# Designing an antibody against a Chlorobium heavy metal transport protein

The target is a heavy metal transport/detoxification protein from Chlorobium, or possibly one domain of it. The site spans two helices, one bearing E21, E24 and E25 and the other A54 and V58, together with loop residues L26, Y27 and M49 and strand residue E30.

Target sequence: MQKEFVVTGMRCSSCENLVKEALEELYGVEEVRVSHSEGVVAVSYEPSMVSSAAMIAVIEEQGFKVVS

Starting antibody Fv: VH: QVQLLESGGKLVKPGGSLRLSCAASGFTISNKAMIWIRQAPGKGLEWISYIGSSDSDIIYADSLMGRFTISRDNAKNSLYLQMNSLRTEDTAVYYCARAKLVLLSPTIPVPIIAHWGQGTLVTVSS VL: DIVMTQSPLSLPVTPGEPASISCRSSQSLLPYEDDNALEWYLQKPGQSPQLLIYLASKRASGVPDRFSGSGSGTDFTLKISRVEAEDAGVYYCMQSLQKPHTFGGGTKVEIK

This is the structural model for those sequences.
């Protein structure tokens, strides 16, 4: 399943790596693509194994804010 | 594909030392939680050592009595277990494992063992 | 350390019949209201262990629906609704609440 989050506060490619690595540690997350220039985090995941709320919590723990 | 391949298991005499290696592929080992688990012949599983996302986050089972050291080499994408002062009761298959996080509702992370290697046999005998 | 106790030690099962395995922890694995920090692993003959169930009741990737986990606090159960030949092996529960993580002693499921 695919989900796209709109995220503010990411300013550089280092921010992209922080978010990508954090989401990849969650059991059930398959692929992560992050674009700081577009403010987007796209995640391929198993919805029975990980929730959107869990992924949002992980993104915001890195210091960024999920708008949608 | 995530793969973990242990090596270095062999016959050693009591009091000896041995270093086990675990080569990781399909992911980069840096900043990943990794675990060593062992299984004595015909016996159950024993969690023995953990290294977290930080290399300072290391925990050992008390049964090891300070004799083993977990470490990793990010350039070689490998995990190690240095075993010293080996005893006959250390005879076991040693598994390398990767932990992943699940969230206890809603935000408490706990590591679970998501991937296991094939194991390498260490025999400690006179 | 949290002590994990499994029963039975050995469970012979006729193919197609249900199987049930018990795991008990020396302290509660429920730190909050909903999720228990308990996993089930299967070690098939000659193989490494594999994850079946996490958080007491959630099936790992690729695990068939015939496997289900239940229980809360200190008492947990793994059920196989209809045992198949490929289900033979040793089943271990593990608590993931505290390091060191600790395993139950294992339950050997044999197909008779």
């Amino acid at each position: 399943m695919q989900k796209e989050f709109v995220v503010t506060g990411m300013r550089c490619s280092s921010c992209e790596n922080l978010v990508k690595e954090a989401l990849e540690e969650l059991y059930g997350v398959e692929e992560v693509r992050v674009s700081h220039s577009e403010g987007v985090v796209a995640v391929s995941y198993e919805p029975s194994m990980v929730s959107s709320a869990a992924m949002i919590a992980v993104i915001e723990e890195q210091g960024f804010k999920v708008v949608s | 594909q995530v793969q973990l391949l242990e090596s270095g298991g062999k016959l050693v005499k009591p009091g000896g030392s041995l270093r086990l290696s675990c080569a990781a592929s399909g992911f980069t080992i840096s900043n990943k939680a990794m675990i060593w688990i062992r299984q004595a012949p015909g016996k159950g599983l024993e969690w023995i050592s953990y290294i977290g996302s930080s290399d300072s986050d290391i925990i050992y089972a008390d049964s090891l009595m300070g004799r083993f050291t977990i470490s990793r080499d990010n350039a070689k994408n490998s995990l190690y277990l240095q075993m010293n002062s080996l005893r006959t009761e250390d005879t076991a298959v040693y598994y390398c494992a990767r932990a992943k996080l699940v969230l206890l509702s809603p935000t408490i992370p706990v590591p679970i063992i998501a991937h296991w290697g094939q194991g390498t046999l260490v025999t400690v005998s006179s | 350390d949290i002590v994990m106790t499994q029963s039975p030690l050995s469970l012979p099962v006729t193919p197609g019949e249900p199987a049930s395995i018990s795991c008990r922890s020396s302290q509660s694995l429920l730190p909050y209201e909903d999720d228990n920090a308990l996993e089930w692993y299967l070690q098939k003959p000659g193989q490494s262990p594999q994850l079946l169930i996490y958080l007491a009741s959630k099936r790992a990737s690729g695990v068939p629906d015939r496997f289900s986990g239940s229980g809360s606090g200190t008492d947990f159960t793994l059920k196989i609704s209809r045992v198949e030949a490929e289900d033979a092996g040793v089943y271990y529960c593990m608590q993931s609440l505290q390091k060191p993580h600790t395993f139950g002693g294992g339950t050997k499921v044999e197909i008779k």

Antibody residues are labelled heavy or light and numbered sequentially along each chain; all other residues belong to the target. Every structure and binding outcome here is computed, not measured. Each mutant is built on and compared with the baseline, the best design so far.

## CDR-H3 and the light chain around Y27

Problem: What do heavy K100Q and P111E, both in CDR-H3, do to binding?

Solution: Predicted binding is about the same, so the baseline stays. Heavy K100 only rests against Y27, whereas glutamine also touches E25 and L26 and hydrogen-bonds to the E24 and L26 backbone. Heavy 111 makes no lasting contact either way. Light Y54 loses its packing with M49 and light S61 its bond to Y27, perhaps offsetting the gain.

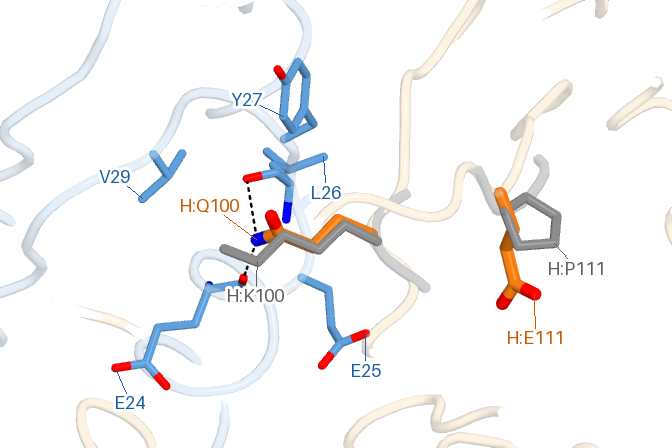
Heavy K100Q and P111E near target E24–Y27 and V29, with old side chains gray, new ones orange and target residues blue. The close-ups each come from a single predicted structure, whose polar contacts are dashed; the description keeps to bonds found in a majority of the models.

Problem: How do heavy R98V and I112T in CDR-H3 fare with framework substitution light Y54H?

Solution: The calculation disfavors this mutant, and it is dropped. In the baseline, heavy R98 forms a salt bridge with E25, heavy I112 and light Y54 flank Y27, and light Y54 also grips M49. The mutant cannot be placed reliably, so lost charge and lost nonpolar surface are only possible causes.

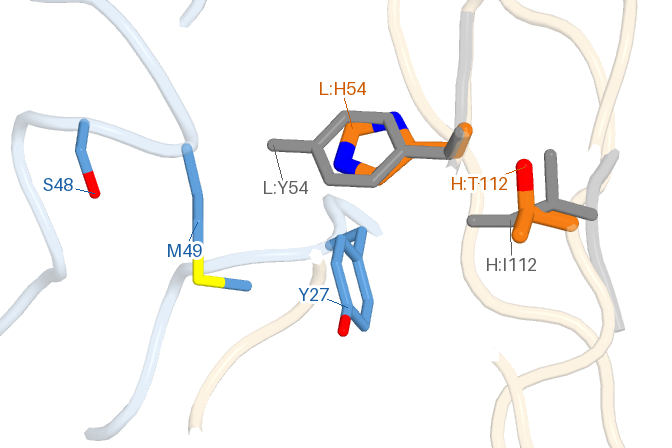
Light Y54H and heavy I112T laid onto the baseline's pose, near target Y27, S48 and M49.

Problem: What follows from heavy L101I in CDR-H3 and light S61K in CDR-L2?

Solution: Predicted binding is stronger, and both enter the baseline. Isoleucine keeps the backbone-to-backbone hydrogen bonds with E25 and Y27 and adds contact with L26. Lysine retains serine's Y27 and M49 contacts and is long enough to form a salt bridge with E30. Either could contribute.

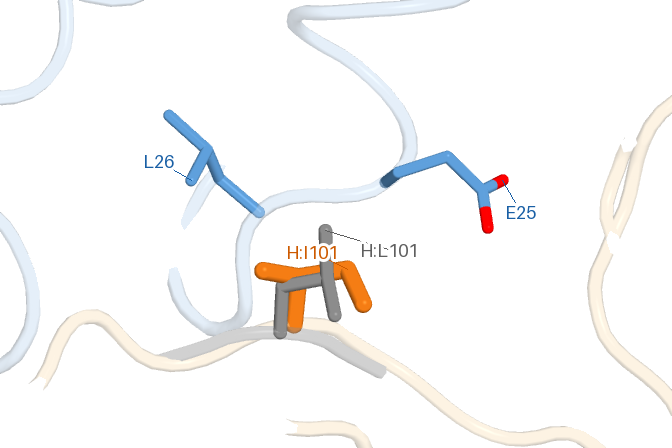
Heavy L101I beside target E25 and L26.

## The glutamate helix and the adjoining loop

Problem: What happens with heavy A33K in CDR-H1, heavy S53R in CDR-H2 and light R59H in CDR-L2?

Solution: This is expected to be a stronger binder, and it becomes the baseline. Heavy A33 only grazes E25 and heavy S53 is out of contact. Now lysine forms a salt bridge with E25, and arginine with both E21 and E25, while heavy K32 and R98 give up their E25 contacts. Light H59 just brushes M49. Long, positive side chains plausibly suit this acidic helix.

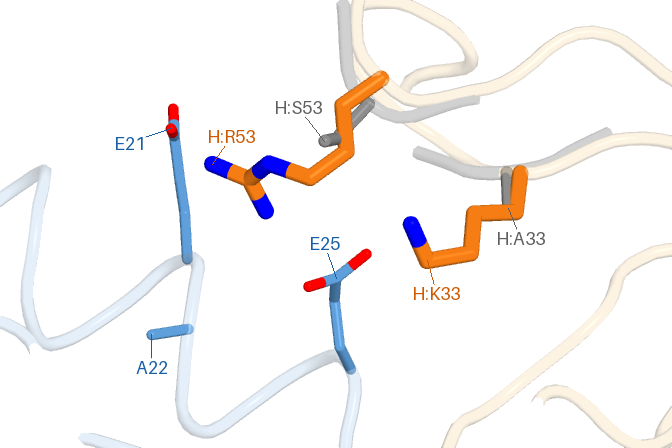
Heavy S53R and A33K facing target E21, A22 and E25.

Problem: What is the effect of heavy K33E with heavy I112P?

Solution: The pair is predicted to be severely damaging and is discarded. No reliable complex emerges. Glutamate could repel E25, which lysine attracts, and proline could distort CDR-H3 where isoleucine meets Y27.

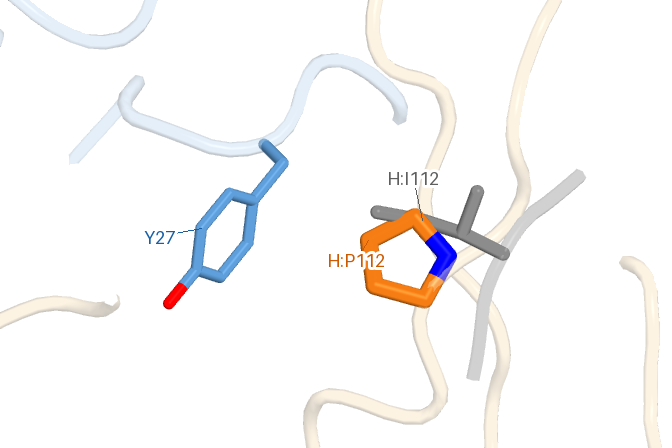
Heavy I112P next to target Y27.

Problem: How does binding respond to heavy N31L and K33F in CDR-H1, with heavy R53L?

Solution: Predicted binding is much weaker, so none is kept. Heavy 31 remains marginal, phenylalanine only skims E25, and heavy L53 loses contact. The salt bridges from heavy 33 and 53 vanish, suggesting that hydrophobic bulk cannot replace charge here.

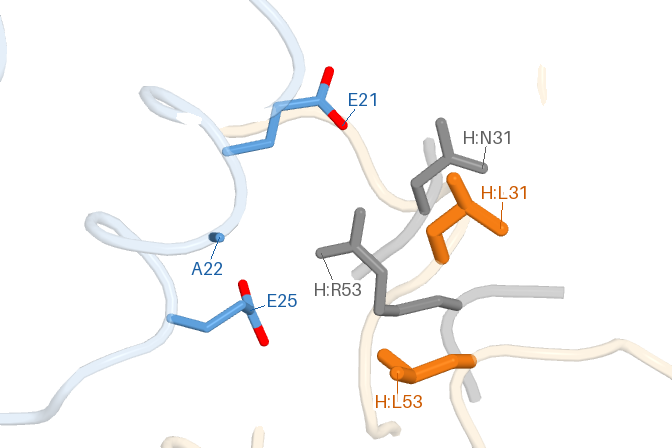
Heavy R53L and N31L near target E21, A22 and E25.

Problem: What comes of heavy I101V, light Y54K and light H59Y?

Solution: A weaker binder is expected, and the baseline stands. Valine preserves isoleucine's contacts, and light 59 stays at the fringe of M49. Light K54 still touches Y27 but loses tyrosine's hydrogen bond to the M49 backbone, one possible cause.

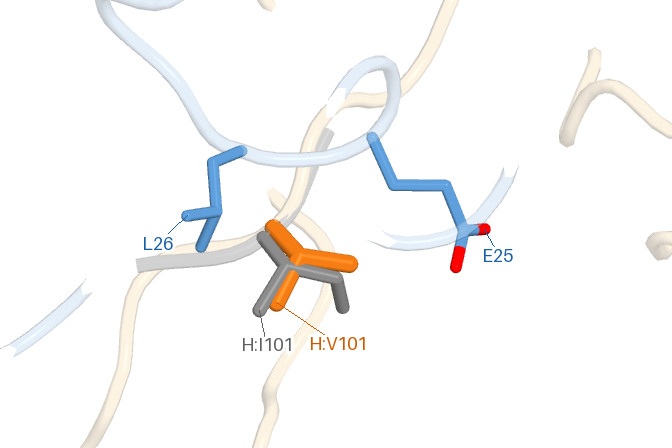
Heavy I101V beside target E25 and L26.

Problem: How does a mutant with heavy R53S, heavy V102P in CDR-H3 and light P31A in CDR-L1 compare?

Solution: It is strongly disfavored by the calculation and set aside. Serine cannot replace arginine's salt bridges to E21 and E25, and proline largely loses valine's hold on Y27. Heavy I101 and light Y54 also shed contacts. Light 31 stays off the target, making the heavy substitutions the likelier causes.

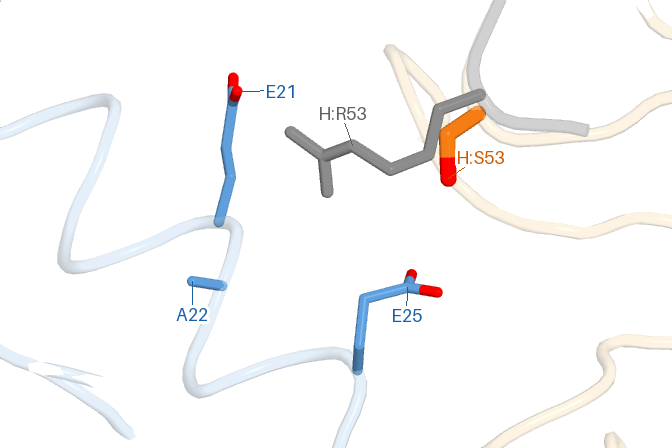
Heavy R53S opposite target E21, A22 and E25.

## CDR-H3 between the helices

Problem: What do heavy N31R and the CDR-H3 substitution heavy L103Y change?

Solution: They are predicted to be tolerated, without gain, and are not adopted. Unlike asparagine, heavy R31 forms a salt bridge with E21, but heavy R53 loses its own. Tyrosine swaps leucine's A54 contact for L26. Both look like even trades.

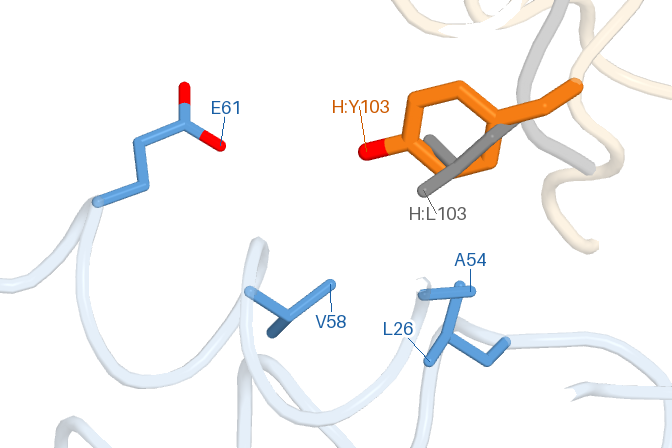
Heavy L103Y among target L26, A54, V58 and E61.

Problem: What results from heavy P106I in CDR-H3 with light H59V?

Solution: Predicted binding hardly moves, and neither does the baseline. Proline grazes A57, whereas isoleucine settles against A53, but heavy V102 loses Y27. Light 59 remains peripheral. The added nonpolar contact may merely balance the lost one.

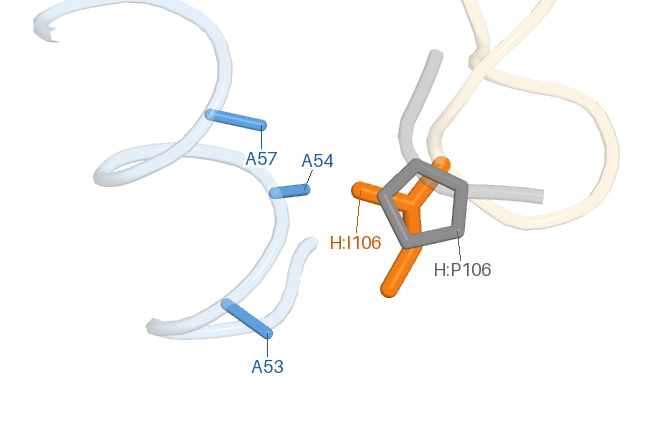
Heavy P106I near target A53, A54 and A57.

Problem: How do heavy N31H, K100Q and P111Q fare together?

Solution: The calculation favors them, and all three join the baseline. Histidine turns a faint contact with E21 into packing and a hydrogen bond, although heavy R53 loses its E21 salt bridge. Glutamine at heavy 100 adds hydrogen bonds to the E24 and L26 backbone, while heavy 111 stays clear of the target. Heavy K100Q brings no net gain alongside P111E, so its companions probably matter.

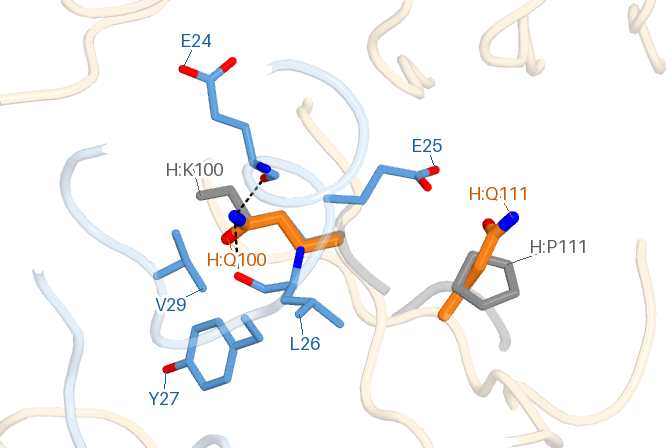
Heavy K100Q and P111Q near target E24–Y27 and V29.

## Contacts from E21 to E30

Problem: What happens when heavy K33A and Q100K restore two starting residues?

Solution: Predicted binding weakens, so both are rejected. Alanine offers only a backbone hydrogen bond to E25 in place of a salt bridge. Heavy R53 also loses its bridge to E25, though heavy R98 regains one. Heavy K100 bonds to the E24 backbone but loses glutamine's L26 contacts. Either substitution could be responsible.

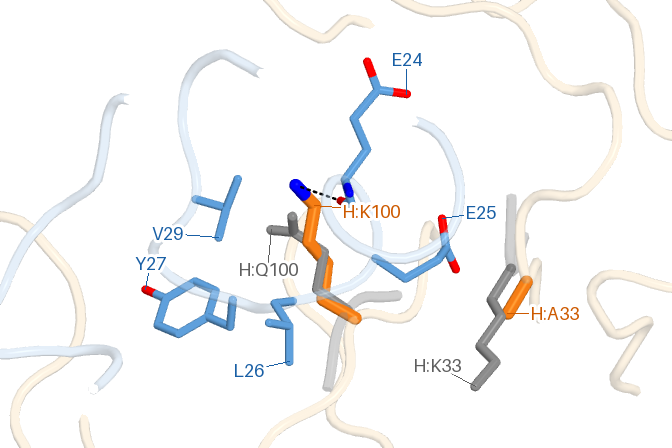
Heavy Q100K and K33A around target E24–Y27 and V29.

Problem: What is the effect of heavy R53K and I101F?

Solution: They are predicted to be damaging and are not retained. Lysine loses arginine's contacts with A22 and E25, so reach or shape may matter as well as charge. Phenylalanine keeps isoleucine's contacts and reaches V58, but its bulk may shift heavy Q100, which loses its L26 hydrogen bond.

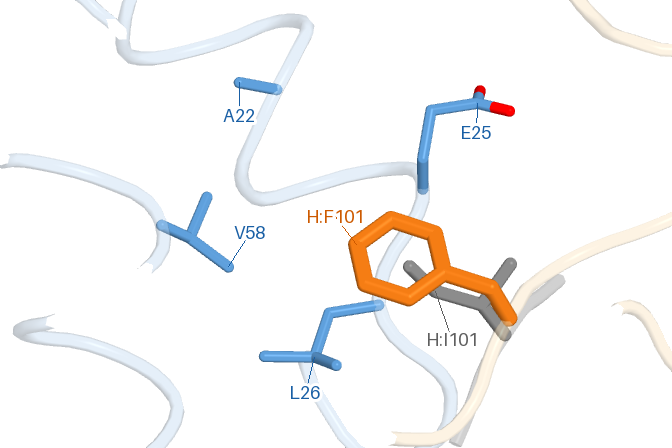
Heavy I101F among target A22, E25, L26 and V58.

Problem: What follows from heavy L103W with light K61S?

Solution: A far weaker binder is expected, leaving the baseline in place. Leucine fits against L26 and A54, while tryptophan, perhaps too large, scarcely meets L26. Serine keeps the backbone bond to Y27 but loses lysine's E30 salt bridge and M49 contact.

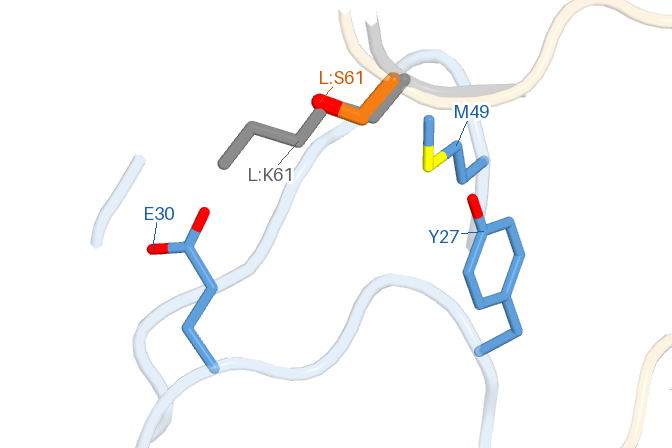
Light K61S near target Y27, E30 and M49.

Problem: How does heavy I112V fare with light P31A?

Solution: The pair is predicted to be advantageous and becomes the baseline. Valine lies against Y27 just as isoleucine does, and light 31 makes no lasting contact before or after. The contacts do not explain the gain.

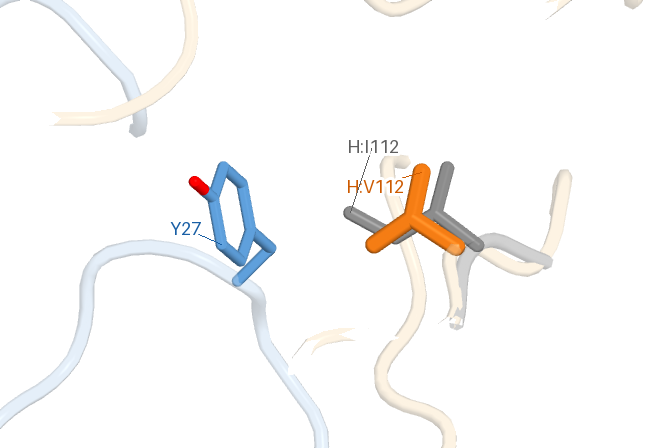
Heavy I112V next to target Y27.

Problem: What do heavy R53P and V112A do?

Solution: Predicted binding is weaker, and the baseline is kept. Proline loses arginine's E25 salt bridge and its hydrogen bond to the E21 backbone, and alanine seems too short to reach Y27. Heavy H31 and Q100 each lose a hydrogen bond. New contacts, from heavy R98 to E25 and heavy L104 to L26 and A54, apparently do not compensate.

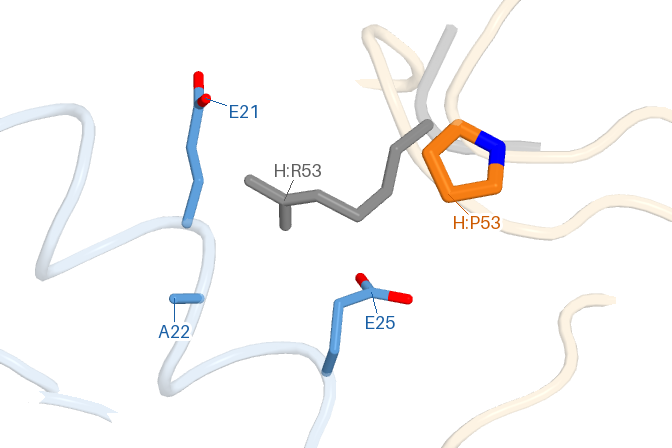
Heavy R53P facing target E21, A22 and E25.

## The whole interface

The best design carries heavy N31H, A33K, S53R, K100Q, L101I, P111Q and I112V, with light P31A, R59H and S61K. Its interface is modelled with confidence, and its predicted binding is far stronger than the starting antibody's.

Final antibody: VH: QVQLLESGGKLVKPGGSLRLSCAASGFTISHKKMIWIRQAPGKGLEWISYIGRSDSDIIYADSLMGRFTISRDNAKNSLYLQMNSLRTEDTAVYYCARAQIVLLSPTIPVQVIAHWGQGTLVTVSS VL: DIVMTQSPLSLPVTPGEPASISCRSSQSLLAYEDDNALEWYLQKPGQSPQLLIYLASKHAKGVPDRFSGSGSGTDFTLKISRVEAEDAGVYYCMQSLQKPHTFGGGTKVEIK

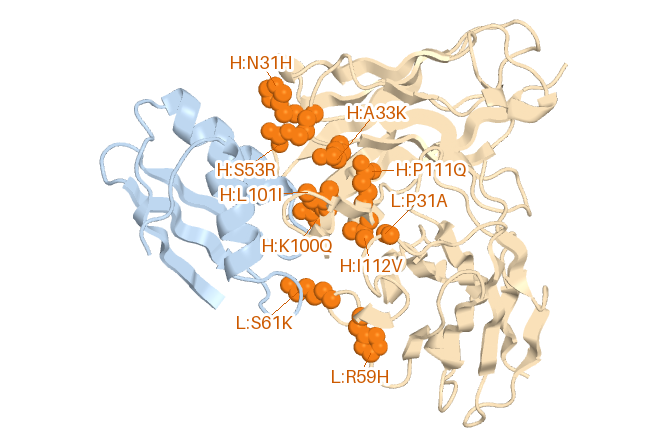
The final complex, with the target pale blue, the antibody pale orange and side chains that differ from the start as orange spheres.

Because substitutions come in groups, individual preferences are inferences. At the target's glutamates, the predictions favor positive or hydrogen-bonding partners: heavy K33 and R53 for E25, heavy H31 for E21, heavy K32 for E24 and light K61 for E30.

Along the target's E24–Y27 backbone, they favor hydrogen bonds from the heavy Q100 side chain and the heavy I101 main chain. L26 suits medium-sized aliphatic residues at heavy 101 and 103, although tyrosine appears tolerated at 103. Y27 suits a nonpolar surround of heavy V102, V112 and A114 with light L51 and Y54.

The predictions argue against acidic or hydrophobic residues at heavy 33, replacing heavy R53 even with lysine, and shortening light K61. They also caution against tryptophan at heavy 103, proline at heavy 102 or 112, and stripping nonpolar surface from around Y27.